# Mutating a helical minibinder against a Siphonobacter PDDEXK-like protein

The binding site on the putative exodeoxyribonuclease 8 PDDEXK-like domain-containing protein from Siphonobacter poses a mixed chemical problem. Aromatic and aliphatic side chains lie beside charged residues and exposed backbone, so a binder must cover nonpolar surface while satisfying the polar groups it shields from water.

The target sequence is: METKMNEESYRQLRRISNSDLSRFRDYLFGKKSYIPPRTATFGRALHATLLEPNVPQIEVHTADQERLALLEKNLRSHKAFNWYRQYSKKEHAQLFTDSATDLLCKARLDMVYQNRVVLDLKTTSARSYQDFISQCHNLEYDRQAAFYLDSLGGTGKQFIFVGVQKKEPYDIFWFETTPEFLAEGRKKYQFLLETWKEVNFDFNQGEPWRLVA

The starting minibinder, of 94 residues, is: MSKKEEDLLMRVQIARLKFQSRYKKLVKNPELREEILEDMIKIAKEFVKLFKLYRKLYGLNENLKKAKKSFKEIIESSDPEVYEKFKKYIKEVD

Modelled complex:
């Protein structure tokens, strides 16, 4: 069954998301993750403009308005991206059960083409394609890619990161993930889910799962 | 924080969370009390071992203080048998 829902309804689902796994990892390692609001807003604005044009658009800082328009134009002009943007399910909510742990999970996929190719749009400060690949490893995008791809079940599926450079020359980095990249990511999310189950973790220990910073 | 420090802190936190989870299971399942208490002893020993190692290598930071507090609170708020079996582990992390 197709699972279309708005972002608020998705967030209120009592299922484990990749971002929940990130917060659990941070908790285990004694870290506090922080993304500046301006950076988070810019990424969300680009996503909304390209993937959800029929929802209320997000206001960005005045200094970013021209850059947002430029990046949008560049992505619409990119033949492969624009094909997938037109013919993919966008912001698709996927509900699934992790077979190893029986934990109830969820994923919100940027683009899903023919239930076979998943694409994820990332704004990046990377200065080159190789820098972008390094960032994907450092930011645990391998975990995200594996978790998202596995949410669809089956075999023979592909995950692509579309990295959009926020500064000149505003390149588009087209990263088709490898089996090795996905295998490393799979180990990470499986470890986190197994630990979550082993300790019977309640992320909300007095707080709703749906709290947003 | 280095990768080695992060990994050790993670292990301290997992041990503490396991202890908490087993105590909740103990309360809900009185018929399994012996088995659960044995498991809790193993976990308490592991927690103490990891706590002492972390403190020796990296000192007593806020994360470690919180882990200690949580561990102590479970034992101090428990029934007399649990308190008597586990109070020695509180002393080991003081």
């Amino acid at each position: 069954m197709e699972t279309k829902m708005n972002e608020e309804s998705y967030r209120q689902l009592r299922r484990i998301s990749n971002s929940d796994l990130s917060r659990f990892r941070d908790y285990l390692f004694g870290k506090k993750s922080y993304i500046p609001p301006r950076t988070a807003t810019f990424g969300r604005a680009l996503h909304a403009t390209l993937l959800e044009p029929n929802v209320p658009q997000i206001e960005v800082h005045t200094a970013d308005q021209e850059r947002l328009a430029l990046l949008e134009k560049n992505l619409r002009s990119h033949k492969a991206f624009n094909w997938y943007r037109q013919y993919s399910k966008k912001e698709h909510a996927q509900l699934f059960t992790d077979s190893a742990t029986d934990l109830l999970c969820k994923a919100r996929l940027d683009m899903v083409y023919q239930n076979r190719v998943v694409l994820d749009l990332k704004t990046t400060s990377a200065r080159s394609y190789q820098d972008f690949i390094s960032q994907c490893h450092n930011l645990e995008y391998d975990r995200q890619a594996a978790f998202y791809l596995d949410s669809l079940g089956g075999t023979g599926k592909q995950f692509i990161f579309v990295g959009v450079q926020k500064k000149e020359p505003y390149d588009i980095f087209w990263f088709e993930t490898t089996p090795e990249f996905l295998a490393e990511g799979r180990k990470k999310y499986q470890f986190l889910l197994e630990t979550w189950k082993e300790v019977n973790f309640d992320f909300n220990q007095g707080e709703p799962w749906r709290l947003v910073a | 924080m280095s990768k080695k420090e992060e990994d050790l802190l993670m292990r301290v936190q997992i041990a503490r969370l396991k202890f908490q989870s087993r105590y909740k299971k103990l309360v809900k399942n009185p018929e399994l009390r012996e088995e659960i208490l044995e498991d809790m002893i193993k976990i308490a020993k592991e927690f103490v071992k990891l706590f002492k190692l972390y403190r020796k290598l990296y000192g007593l930071n806020e994360n470690l203080k919180k882990a200690k507090k949580s561990f102590k609170e479970i034992i101090e708020s428990s029934d007399p048998e649990v308190y008597e079996k586990f109070k020695k582990y509180i002393k080991e992390v003081d």

All structures and binding outcomes here are computed, and none has been tested experimentally.

Initially, the binder's first helix supplies most of the interface. Its Leu9, Met10 and Gln13 gather around target Leu28 and Phe29, while its Ile14, Leu17 and Ser21 cover target Thr195, Tyr27 and Val199. Binder Glu6 pairs with target Lys31, binder Arg16 hydrogen-bonds to target Tyr27, and Asn63, in the binder's third helix, bonds to the backbone of target Gly30.

## K18Y

The predicted affinity conferred by K18Y trails that of the starting design, which remains the running best. Binder Lys18, in the first helix, rests against target Glu198. Tyrosine removes a positive charge beside that acid and adds a rigid ring, but the variant cannot be placed reliably, so the cause is uncertain.

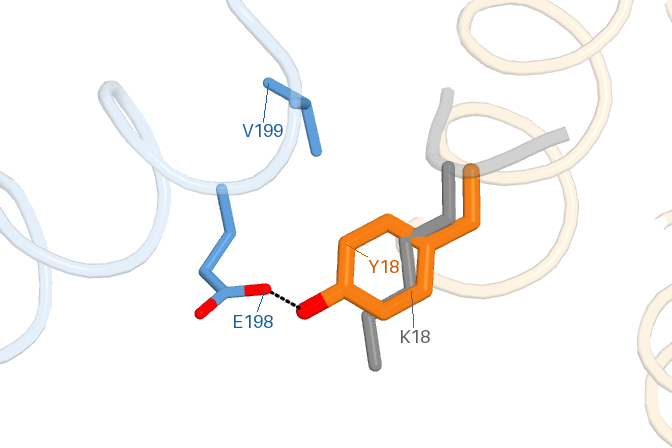
K18Y beside target Glu198 and Val199, with the old side chain gray, the new one orange and target residues blue. The close-ups each come from a single predicted structure, whose polar contacts are dashed; a bond that most other predictions lack is treated as absent in the text.

## E6F and M10S

Per the model, E6F with M10S probably impairs recognition of the target, and neither is kept. Binder Glu6 contacts target Phe29 and forms the salt bridge to Lys31, while binder Met10 lies against target Leu28, Phe29 and Phe191. No dependable pose emerges, although losing both an ion pair and nonpolar contact is a plausible cost.

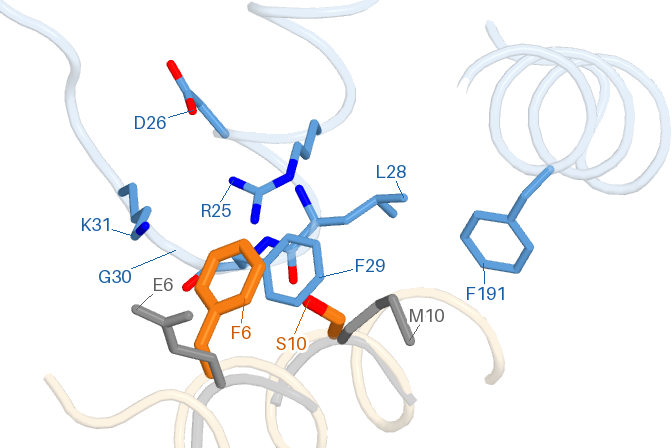
E6F and M10S laid onto the earlier design's pose, near target Leu28, Phe29, Lys31 and Phe191.

## M10A

The M10A variant is predicted to bind the target better, and becomes the running best. Binder Ala10 gives up target Phe191 but still touches Leu28 and Phe29, and gains a backbone-to-backbone hydrogen bond with Leu28. A methyl group may let the helix settle closer while preserving some nonpolar contact.

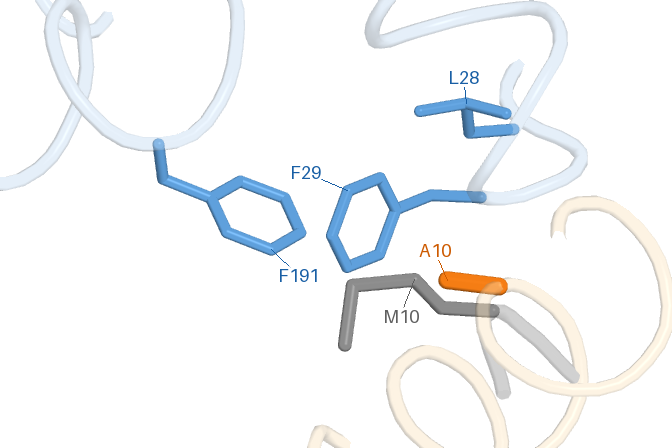
M10A with target Leu28, Phe29 and Phe191.

## A10F

Applied to the running best, A10F is predicted to disfavor binding strongly, so alanine stays. The close approach of binder Ala10 to target Leu28 and Phe29 gives way to an ill-defined complex. A phenyl ring is presumably too bulky where the two backbones meet.

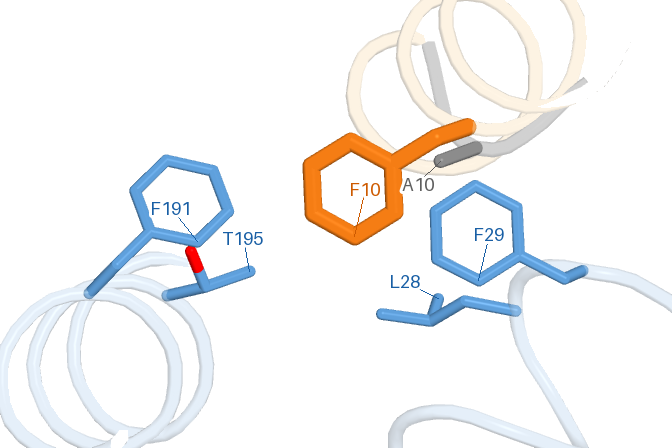
A10F with target Leu28, Phe29, Phe191 and Thr195.

## A10M and N63S

Adding A10M and N63S is expected to make binding much weaker, and both are discarded. Methionine returns bulk beside target Leu28 and Phe29, while serine shortens binder Asn63, which here only grazes target Gly30. The variant has no trustworthy pose. Because the loss exceeds the earlier gain from M10A, N63S may add to the damage.

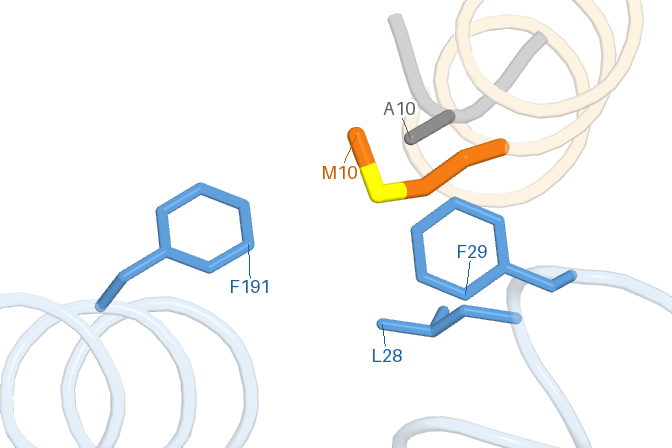
A10M with target Leu28, Phe29 and Phe191.

## L9F and S70N

L9F with S70N yields a better predicted binder and the new running best. Binder Leu9 only brushes target Leu28, Phe29 and Gly30, whereas Phe9 lies firmly against them, as suits a broad, flat ring. In the third helix, Ser70 has no lasting contact, and Asn70 just reaches target Tyr27.

Elsewhere, binder Asn63 regains its bond to the target Gly30 backbone, while binder Ala10 loses target Leu28 and binder Glu6 loses target Phe29. The contacts point toward Phe9, but this design cannot divide the credit.

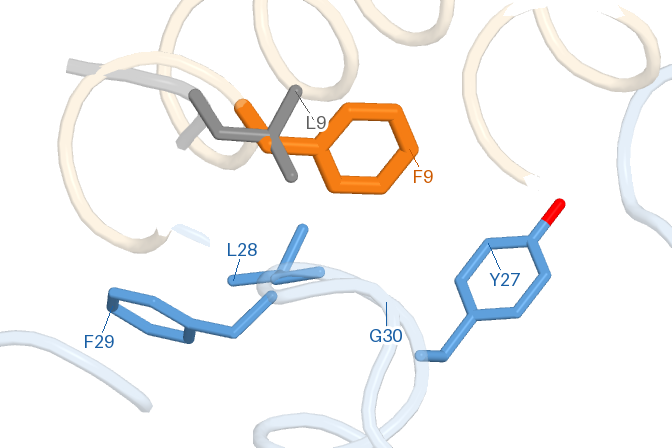
L9F with target Tyr27, Leu28, Phe29 and Gly30.

## S77I

The computed affinity conferred by S77I roughly equals that of the running best, and the mutation is not retained. Neither side chain at this third-helix position engages the target consistently, so the added nonpolar surface apparently has nothing to cover.

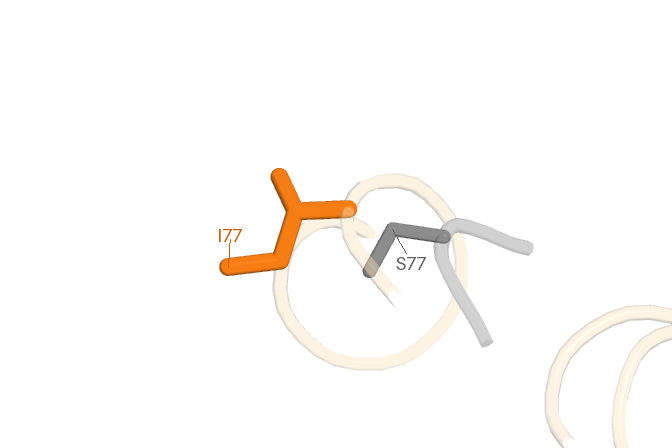
S77I, with no target residue close enough to be drawn.

## F9Y and K18F

In the model, F9Y with K18F probably impairs recognition, leaving the running best unchanged. Binder Tyr9 keeps the contacts with target Leu28, Phe29 and Gly30, and binder Phe18 touches target Val199 as well as Glu198. These contacts do not explain the loss; a poorly accommodated hydroxyl is one possibility.

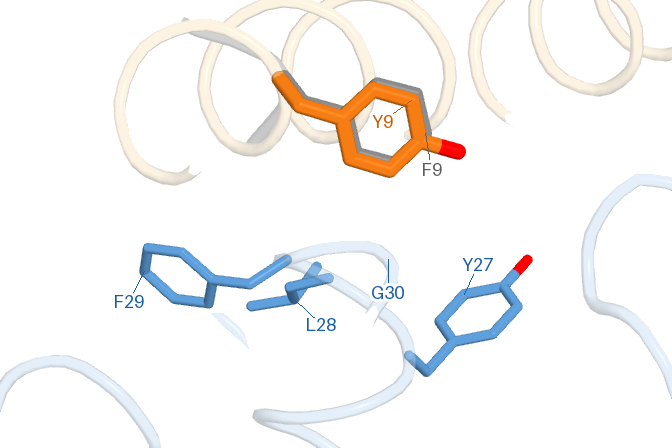
F9Y with target Tyr27, Leu28, Phe29 and Gly30.

## F9V and Q20S

The variant carrying F9V and Q20S is predicted to bind worse, and is set aside. Binder Val9 reaches only target Phe29, giving up Leu28 and Gly30. Binder Gln20, in the first helix, leans on target Trp209 and bonds to its backbone, whereas Ser20 holds no contact. Either shortening could be responsible, and the restored bond between binder Ala10 and target Leu28 apparently cannot compensate.

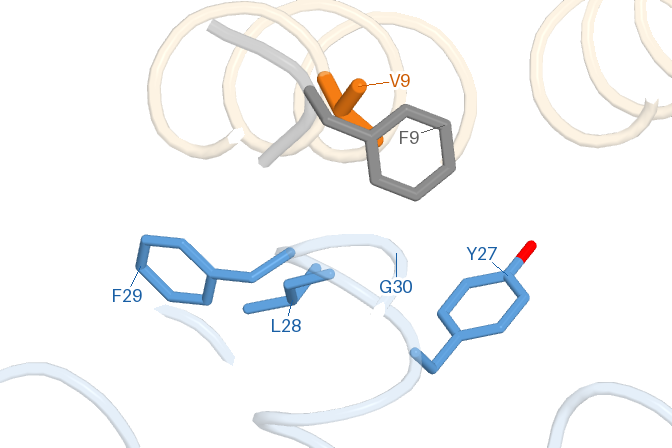
F9V with target Tyr27, Leu28, Phe29 and Gly30.

## K18L and Q20Y

Applied to the running best, K18L and Q20Y are predicted to be about neutral for binding, and are not adopted. Binder Leu18 keeps target Glu198 and adds Val199, while binder Tyr20 loses target Trp209. The effects may cancel, or neither the lysine's charge nor the glutamine's bond may matter much.

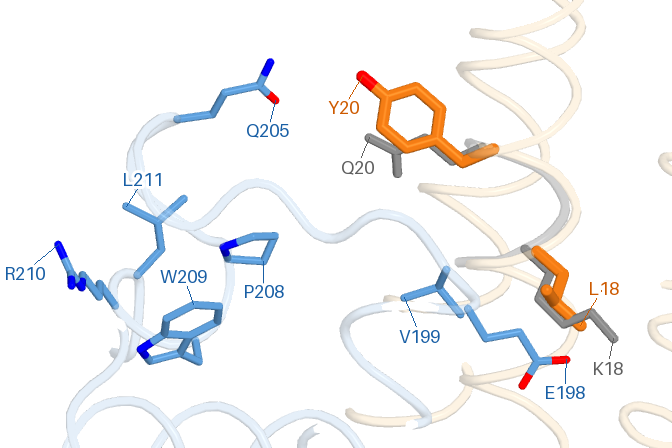
K18L and Q20Y near target Glu198, Val199 and Trp209.

## Q13H and F19L

Adding Q13H and F19L is expected to make binding much tighter, and this design becomes the running best. Binder Gln13 bonds to the backbone of target Tyr27 and touches Leu28. His13 bonds to the backbones of both, and also hydrogen-bonds to and rests against the Tyr27 side chain. Its rigid imidazole, offering both polar nitrogens and a flat face, seems well matched to this mixed surface.

Binder Ile14 also gains target Leu28, and binder Arg22 bonds to the backbone of target Glu198. First-helix position 19 makes no persistent contact before or after, so His13 is the likelier contributor, although an indirect effect of Leu19 remains possible.

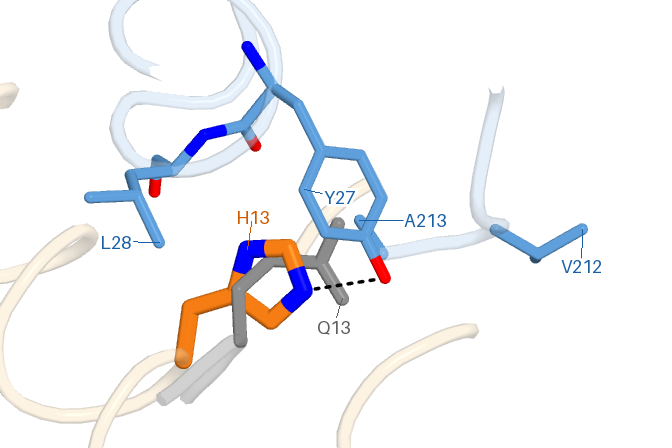
Q13H with target Tyr27, Leu28, Val212 and Ala213.

## R16K and N70E

R16K with N70E gives a worse predicted binder, and neither is carried forward. Binder Arg16 bonds to target Tyr27 and the Val212 backbone, whereas Lys16 merely skims Tyr27. Binder Asn70 by now bonds to the backbone of target Ala213, a link that Glu70 loses. Lysine lacks arginine's branched array of hydrogen-bond donors and glutamate lacks asparagine's amide, so either mutation could account for the decline.

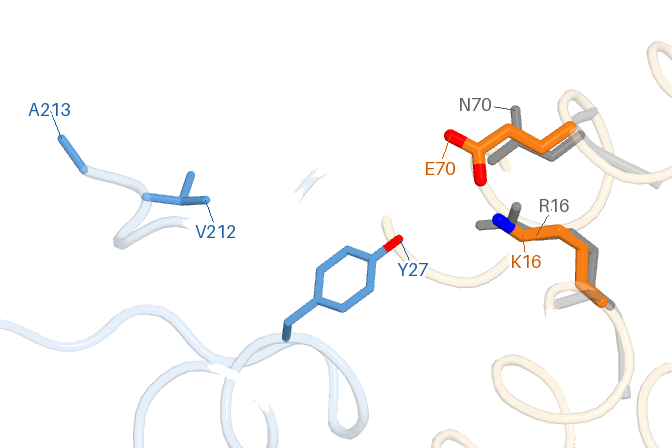
R16K and N70E with target Tyr27, Val212 and Ala213.

## F9I

The predicted affinity conferred by F9I falls far below that of the running best, so phenylalanine stays. Binder Ile9 keeps target Phe29 but loses Gly30. Binder His13 also shifts toward target Leu28, giving up its packing and backbone bond with Tyr27. This single mutation shows the importance of Phe9, whose ring may both cover the surface and position the neighboring helical turn.

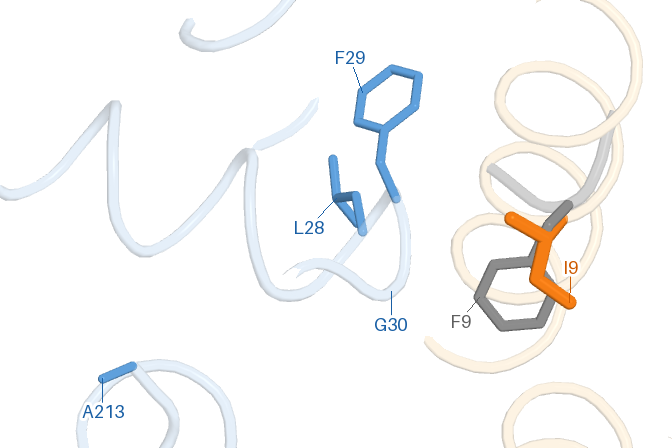
F9I with target Leu28, Phe29, Gly30 and Ala213.

## H13Q and R16Q

Per the model, H13Q with R16Q probably impairs recognition severely, and the running best stands. Binder Gln13 touches target Tyr27 and Leu28 but, of histidine's hydrogen bonds, keeps only that to the Tyr27 backbone. Binder Gln16 still bonds to target Tyr27 but loses Val212, and binder Ile14 loses target Leu28. New contacts from binder Met1, Glu6 and Ala10 do not make up the difference, suggesting that the network formed by His13 and Arg16 matters more.

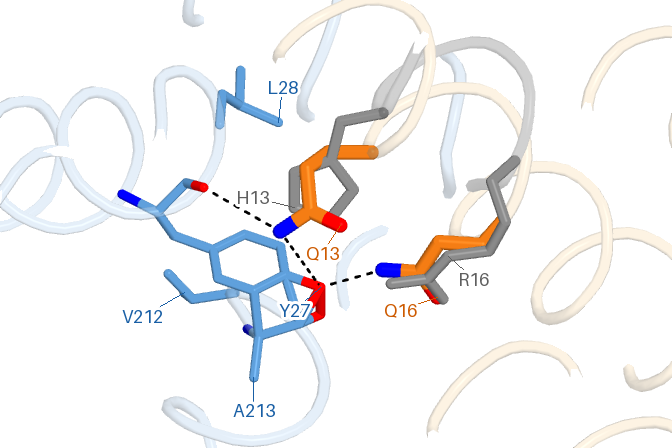
H13Q and R16Q with target Tyr27, Leu28, Val212 and Ala213.

## R16L and K66A

The variant carrying R16L and K66A is predicted to bind worse, and is not kept. Binder Leu16 cannot make arginine's hydrogen bonds to target Tyr27 and Val212, and finds no steady replacement contact. In the binder's third helix, Lys66 lies against target Ala213, whereas Ala66 meets target Leu211. The lost bonds are a likely cause, though K66A may contribute.

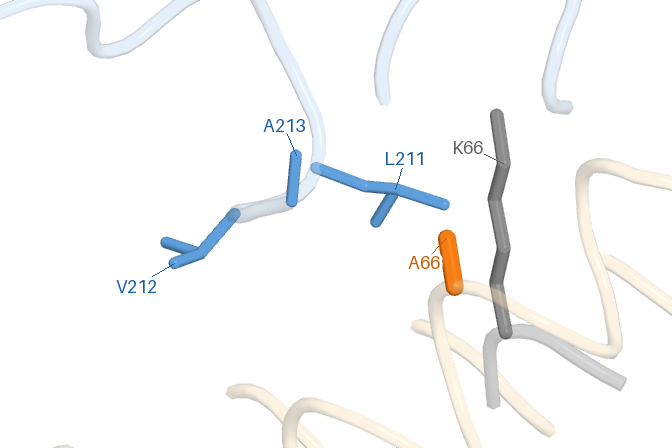
K66A with target Leu211, Val212 and Ala213.

## L9F, M10A, Q13H, F19L and S70N together

The best design overall carries these five mutations and is predicted to bind far better than the starting design, through a confidently modeled interface.

Its sequence is: MSKKEEDLFARVHIARLKLQSRYKKLVKNPELREEILEDMIKIAKEFVKLFKLYRKLYGLNENLKKAKKNFKEIIESSDPEVYEKFKKYIKEVD

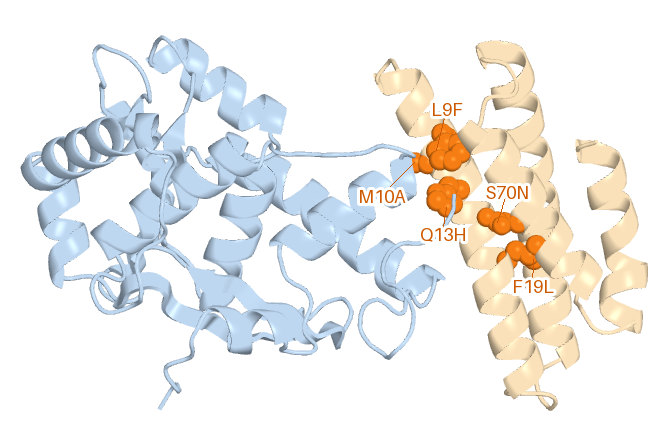
The final complex, with the target pale blue, the binder pale orange and side chains that differ from the start as orange spheres.

The predictions favor a first helix fitted closely to target Tyr27 through Gly30. On the binder, this means phenylalanine at position 9 to cover target Phe29 and Gly30, a small alanine at 10, and histidine at 13 to bond with target Tyr27 and Leu28. Arginine at 16 links target Tyr27 to the Val212 backbone. Single mutations support the choices at 9 and 10, whereas the evidence at 13 and 16 comes from pairs.

Around this core, the modeled interface uses nonpolar binder Ile14 and Leu17, with the small Ser21, to cover target Tyr27, Leu28, Thr195 and Val199. Binder Glu6 and Arg22 form salt bridges with target Lys31 and Glu198, and binder Asn63 and Asn70 bond to the backbones of target Gly30 and Ala213. None of these supporting roles is tested alone.

The predictions disfavor bulk at binder position 10, isoleucine at 9 and tyrosine at 18. Paired mutations also caution against valine or tyrosine at 9 and against replacing Arg16, while nonpolar surface at 77 brings no benefit. Overall, they favor nonpolar side chains sized to the available space, together with polar ones that reach the target's exposed backbone.